# Shaping a minibinder against single-stranded DNA binding protein

A phenylalanine projects from a strand of single-stranded DNA binding protein, just beyond a loop bearing two arginines. Over this surface lies a 63-residue, three-helix minibinder.

Target sequence: MADNELTVANGNNFAANGANAVSHFFNTDTMDGKMALYNAMQTADKVDEHLNEPLHVTNVLAQAIEVANQETGEIDSSTRVVIHAEEGDFAAASPALAHAFGNLFAIFGTPDTWDHPLVLKVVEKKSRRGFKFYDLELVSEKDRG

Starting binder: SIERDEMRFLREFKAEYQALMREYNSATDEARRAEARRRIDALKQEFVEDYKGDPAEFEADVA

Backbone model:
Amino acid sequence: MADNELTVANGNNFAANGANAVSHFFNTDTMDGKMALYNAMQTADKVDEHLNEPLHVTNVLAQAIEVANQETGEIDSSTRVVIHAEEGDFAAASPALAHAFGNLFAIFGTPDTWDHPLVLKVVEKKSRRGFKFYDLELVSEKDRG
Amino acid sequence: SIERDEMRFLREFKAEYQALMREYNSATDEARRAEARRRIDALKQEFVEDYKGDPAEFEADVA
């Protein structure tokens, strides 16, 4: 409870907020914005079921979380990212995905400044060690079908 | 799963970083200290290049 703080983020500190913080760009001055934030946090589907699909993204939130390591019982820190799109809400526990959005925001501005949705795909990339990560690809206008 | 792979990656980098920091901090020989420092720098560079993350994420967990 004391660890869940909701803050309006900016492109320079998305996913860099302290532990247990929630960074988002919803307009919580309105009931519609509050409801959208609540639903995004509560009812998101899994990103894995929608890889390589174009999403018309209008907002993003990130939440610091802890996850149990089922093999060791240790607690690891992670970041839950929820992508708010016209197609729905999609979530993954992935600091890499949060970093990808942070980099995107540094170039294109934060969602509260966008005049229209950005069309993105969530894709899989591999490290040189063979570990899989999420990453983002922008979809060009001519590929927006 | 991709989420599990990412966590394994982070755990491996944290463990390797911690081991290298212990070597760096305990080395009394300058050649050993310099080698540990070089490996720390290489590890950080790999993290940034592959993961696009901030090395401070695992540096903060080192006592």

Every structure and effect described here is predicted, and none is measured.

The binder's first helix runs along target Phe131, Lys132 and Phe133 and reaches target Ala93 to Ala96. Its second helix presents acidic side chains to target Arg128 and Arg129, and its third approaches target His99. Each variant is made from, and compared with, the running best, initially the starting binder. Mutations always refer to the binder, as do residues not labelled as the target's.

## The first helix and the target's strands

Predicted affinity following p.Phe9Asn/p.Phe13Tyr turns out far lower. Originally, Phe9 rests on target Phe131 and Phe133, and Phe13 on target Arg129. The variant cannot be placed reliably, so its contacts are unknown. Putting a small polar amide against aromatic rings is a plausible cause, although the tyrosine may contribute.

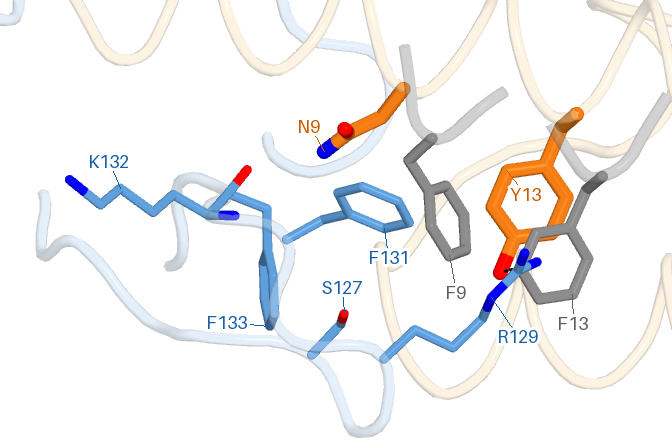
The p.Phe9Asn/p.Phe13Tyr sites, with old side chains gray, new ones orange and target residues, including Arg129, Phe131 and Phe133, blue. Only one of the repeated predictions is pictured each time, with dashes for its possible hydrogen bonds; the text follows the consensus of the predictions, so the two can differ.

Taken as a pair, p.Arg4Leu/p.Glu6Trp appears to disfavor modelled binding. Leu4 gains a contact with target Glu71, but Trp6 merely lies against target Pro95 and Ala96, whereas Glu6 hydrogen-bonds to target Ser94 and the Ala96 backbone. Added bulk probably cannot replace a well-placed carboxylate.

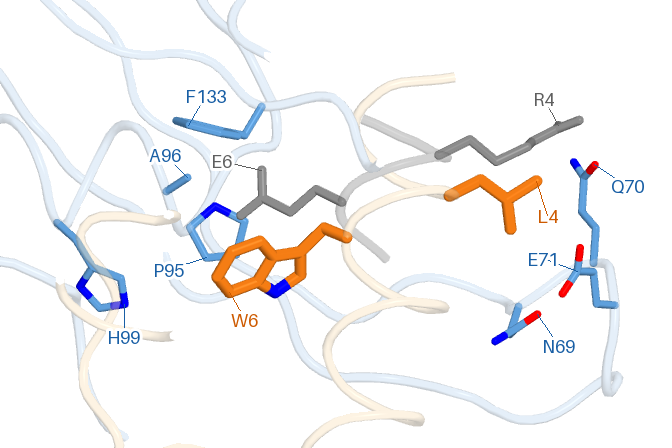
Mutations p.Arg4Leu/p.Glu6Trp with target Glu71, Pro95 and Ala96.

When placed in the running best, p.Phe9Leu/p.Glu12Phe leaves predicted binding about where it was. Leu9 keeps target Phe131 but loses Phe133, while Phe12 spans target Arg129 and Phe131. The salt bridge from Glu16 to that arginine disappears. New packing may offset the losses, and the variant is not kept.

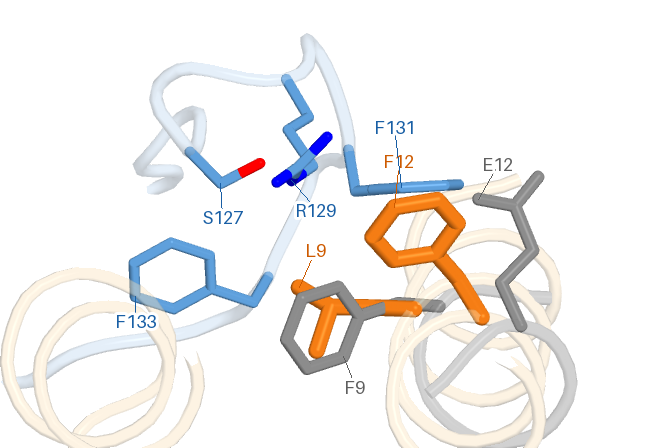
Mutations p.Phe9Leu/p.Glu12Phe beside target Arg129, Phe131 and Phe133.

Once p.Ile2Val/p.Asp5Asn/p.Glu6Pro/p.Lys52Leu is introduced, the design is expected to bind far more weakly. No dependable complex emerges. In the running best, Ile2, Asp5 and Glu6 fit against the target's strands, and Lys52 pairs with target Asp135. Proline is the likeliest cause, since it removes the Glu6 carboxylate and tends to disrupt helices.

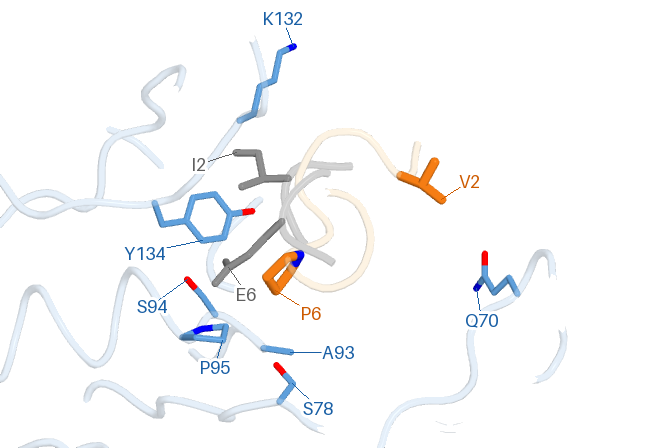
The p.Ile2Val/p.Glu6Pro sites near target Ser94, Lys132 and Tyr134.

## The edges of the interface

Computed affinity following p.Glu3Asp/p.Glu57Phe is essentially unchanged. Asp3 preserves the hydrogen bond to the target's Ala93 backbone and adds one to target Tyr134, but sits near the like charge of target Asp48. In the third helix, Phe57 gives up the glutamate's bond to target His99. Gains and losses may cancel, and neither mutation is retained.

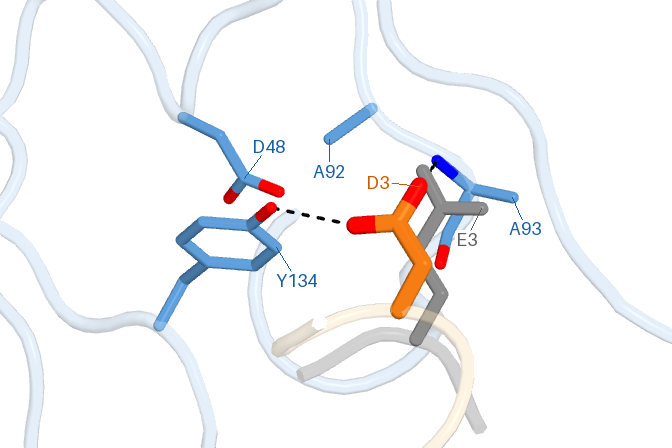
Mutation p.Glu3Asp among target Asp48, Ala93 and Tyr134.

Taken together, p.Leu10Val/p.Lys52Leu appears neutral for predicted binding. Leu10 only grazes target Pro95, and valine finds no lasting contact. In the loop after the second helix, Leu52 exchanges a salt bridge with target Asp135 for packing against target His99. That bridge therefore seems replaceable, and the running best stays as it is.

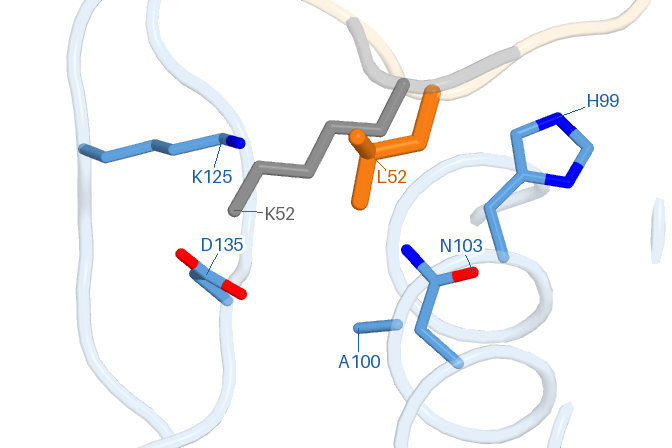
Mutation p.Lys52Leu with target His99 and Asp135.

Placed in the running best, p.Arg8Val/p.Leu10Val/p.Arg11Tyr/p.Glu46Asp shifts modelled binding unfavorably. The salt bridges from Arg8 and Arg11 to target Glu71 and Asp76 vanish; Val8 still touches target Phe131, but Tyr11 has no steady partner. In the second helix, Asp46 pairs with target Arg128 instead of Arg129. Lost charge pairing may explain the decline, although no mutation is isolated.

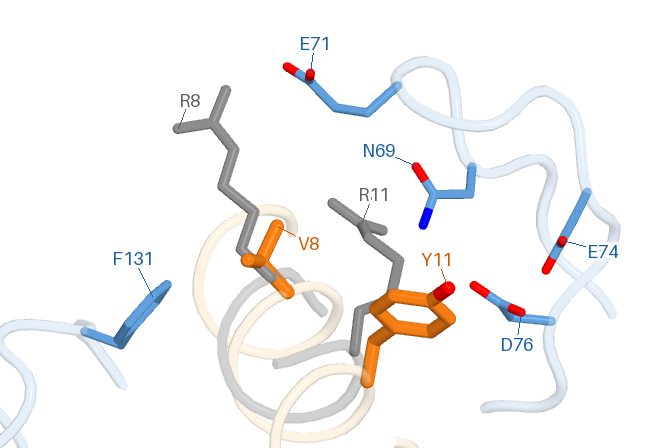
The p.Arg8Val/p.Arg11Tyr sites near target Glu71, Asp76 and Phe131.

Once p.Arg8Gln/p.Lys52Thr is introduced, the design is predicted to bind more tightly, and it becomes the running best. Gln8 stays against target Phe131, and Thr52 hydrogen-bonds to the target's Ala96 backbone. Salt bridges to target Glu71 and Asp135 are lost, but exposed ion pairs often contribute little because water competes for them. Shedding positive charge may also suit a site rich in lysine and arginine. Either mutation could be responsible.

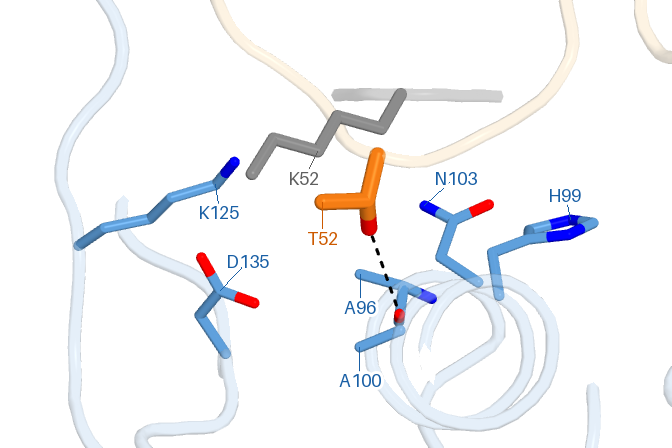
Mutation p.Lys52Thr with target Ala96, His99, Lys125 and Asp135.

## The aromatic patch and the arginine loop

Predicted affinity following p.Phe9Ile/p.Glu46Ala/p.Asp50Asn/p.Tyr51Phe turns out much lower. Ile9 still reaches both target phenylalanines, but the second helix loses much of its hold. Ala46 cannot pair with target Arg129, Asn50 loses the salt bridge and backbone hydrogen bond to target Arg128, and Phe51 lacks the hydroxyl for bonding to target Ala96. Neutralizing the acids that face this basic loop is probably costly.

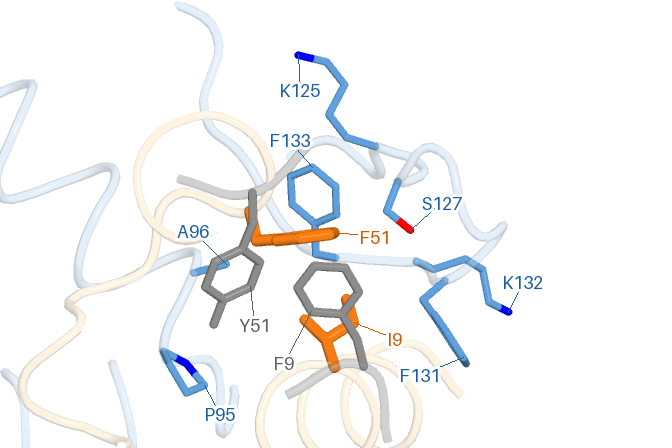
The p.Phe9Ile/p.Tyr51Phe sites beside target Ala96, Phe131 and Phe133.

Taken as a set, p.Phe9Tyr/p.Leu10Ala/p.Arg11Phe/p.Glu46Met appears to disfavor computed binding strongly. Tyr9 keeps the phenylalanine's partners, and position 10 has little contact to lose. Phe11 and Met46 lie against target Asp76 and Arg129, respectively, where salt bridges stood before, and Glu6 lets go of target Ala96. Covering charged groups with nonpolar side chains may account for part of the loss.

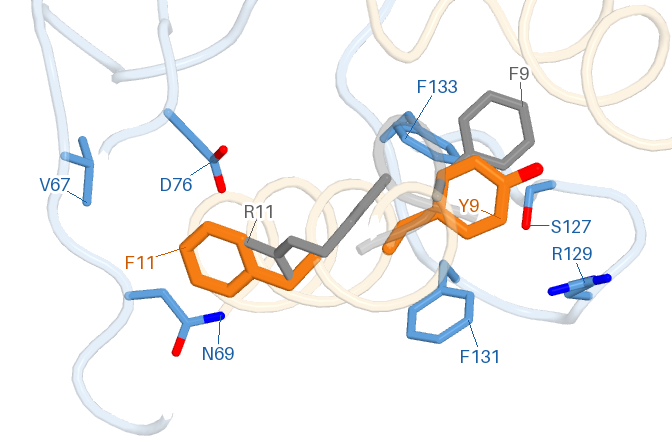
The p.Phe9Tyr/p.Arg11Phe sites with target Asn69, Asp76, Phe131 and Phe133.

When placed in the running best, p.Asp5Pro/p.Arg11Phe shifts predicted binding sharply downward. Asp5 normally hydrogen-bonds to the target's Lys132 backbone, and Arg11 pairs with target Asp76. Neither replacement has the chemistry for these roles, and the bound arrangement becomes uncertain. Proline may again be distorting the first helix.

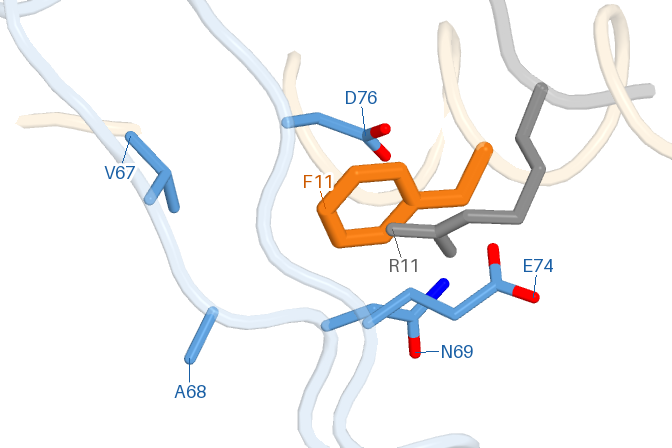
Mutation p.Arg11Phe near target Asn69 and Asp76.

Once p.Ile2Tyr/p.Asp50Ile is introduced, the design becomes a weaker binder in the model. Tyr2 retains most of the isoleucine's packing and adds a hydrogen bond to target Glu124. Ile50, however, touches only target Phe133, abandoning the aspartate's network with target Lys125, Ser127 and Arg128. That loss is the more likely explanation.

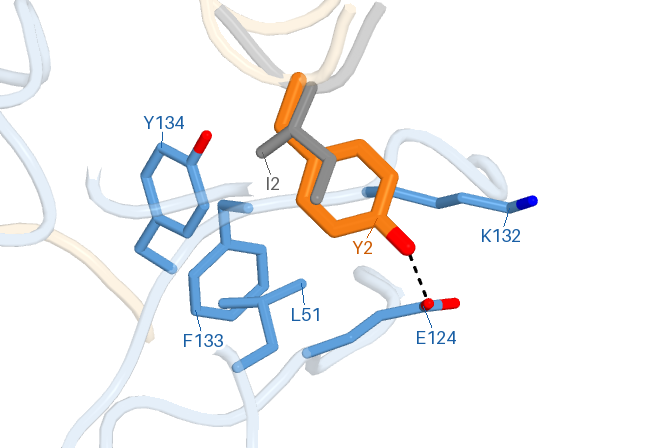
Mutation p.Ile2Tyr against target Glu124, Lys132 and Tyr134.

Expected affinity following p.Glu12Lys/p.Glu16Ser turns out lower. In the running best, both of these first-helix glutamates form salt bridges with target Arg129. Lys12 still meets target Phe131 but brings positive charge near the arginine, while Ser16 makes no stable contact. Phe13 also loses touch with the arginine, which appears to prefer acidic neighbors.

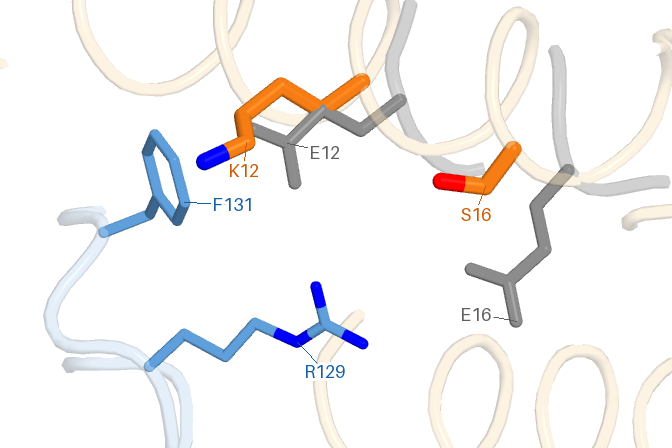
Mutations p.Glu12Lys/p.Glu16Ser beside target Arg129 and Phe131.

## Contacts across the helical bundle

Taken together, p.Phe13Met/p.Glu30Pro/p.Glu57Met/p.Glu59Leu appears to favor predicted binding, and all four mutations enter the running best. Met13 takes over the packing against target Arg129. Met57 loses a hydrogen bond to target His99 but lies against both that ring and target Pro95, surfaces suited to a flexible nonpolar chain. Positions 30 and 59 have no steady target contact before or after, so any effect there is presumably indirect. The gain cannot be assigned to one mutation.

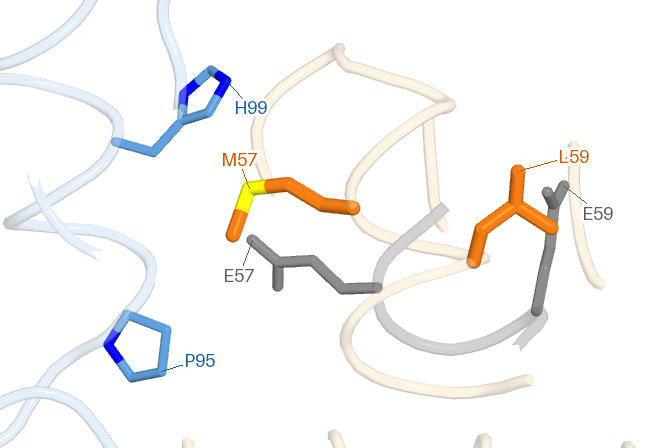
The p.Glu57Met/p.Glu59Leu sites with target Pro95 and His99.

Placed in this running best, p.Glu6Ser/p.Asp50Trp shifts computed binding very unfavorably. The short Ser6 loses the glutamate's hydrogen bonds to target Ser94 and Ala96. Trp50 spreads over target Lys125, Ser127 and Phe133 but no longer engages target Arg128. Removing polar anchors from two helices at once may explain the size of the drop.

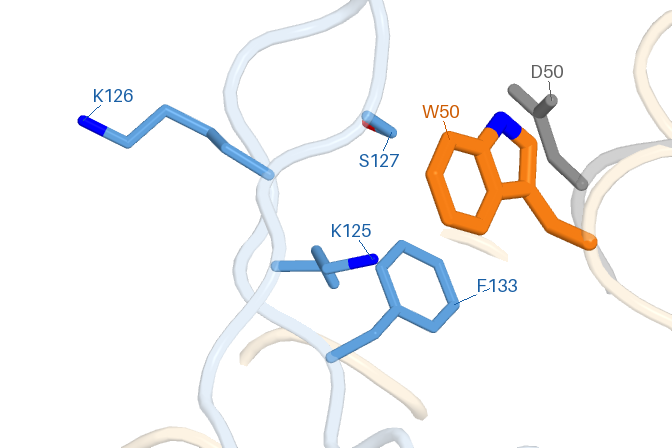
Mutation p.Asp50Trp near target Lys125, Ser127 and Phe133, with the old binder overlaid on the new pose.

Once p.Asp5Leu/p.Ala56Ser is introduced, the design is predicted to bind more weakly. Leu5 preserves packing against target Phe131 and Lys132 but cannot hydrogen-bond to the latter's backbone. Glu12 and Met13 also disengage from target Arg129. Because position 56, in the third helix, makes no steady contact in either form, losing Asp5 is the likelier cause.

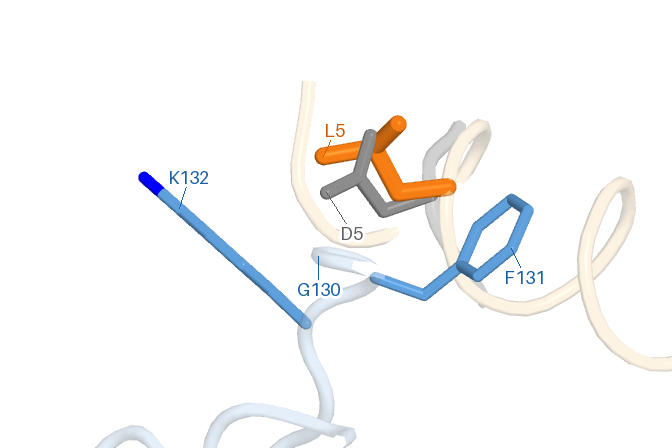
Mutation p.Asp5Leu beside target Gly130, Phe131 and Lys132.

Modelled affinity following p.Glu3Ser/p.Asp50Glu turns out far lower. Ser3 keeps the bond to the target's Ala93 backbone but loses packing against target Ala92 and Tyr134. Glu50 reproduces the aspartate's contacts, although Tyr51 loses a backbone hydrogen bond to target Lys125. The longer acid may displace its neighbors, but these modest changes do not fully explain so large a decline.

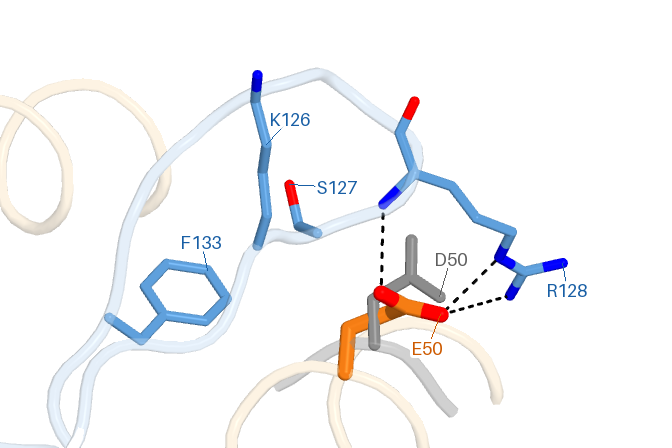
Mutation p.Asp50Glu with target Ser127, Arg128 and Phe133.

## The complete interface

The overall best design carries p.Arg8Gln/p.Phe13Met/p.Glu30Pro/p.Lys52Thr/p.Glu57Met/p.Glu59Leu. It is predicted to be far better than the starting binder, and its interface is modelled with confidence.

Final binder: SIERDEMQFLREMKAEYQALMREYNSATDPARRAEARRRIDALKQEFVEDYTGDPAMFLADVA

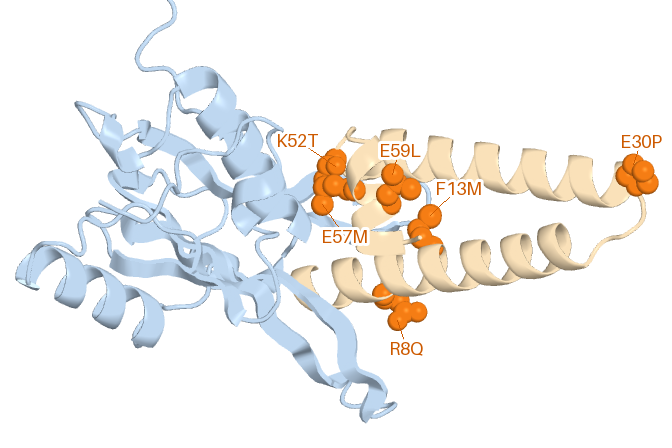
The final complex, with the target pale blue, the binder pale orange and side chains that differ from the start as orange spheres.

The predictions favor a first helix that combines hydrogen bonding with nonpolar packing. Glu3, Asp5 and Glu6 bond to the target backbone at Ala93, Lys132 and Ala96, respectively, while Ile2 and a large hydrophobic residue at position 9 cover the aromatic strand. The target's Arg128 and Arg129 call for acids, supplied at binder positions 12, 16, 46, 49 and 50. Aspartate appears preferable at 50, since every variant replacing it fares worse, though always alongside other mutations. Arg11, facing target Asp76, and Tyr51, bonding to target Ala96, also seem worth keeping.

At the edges, the predictions favor neutral polar residues at 8 and 52 and methionines at 13 and 57, each supported only in combination. They argue against proline early in the first helix, a small polar residue at 9, positive charge facing the arginine loop, and trading a backbone-bonding carboxylate for hydrophobic bulk.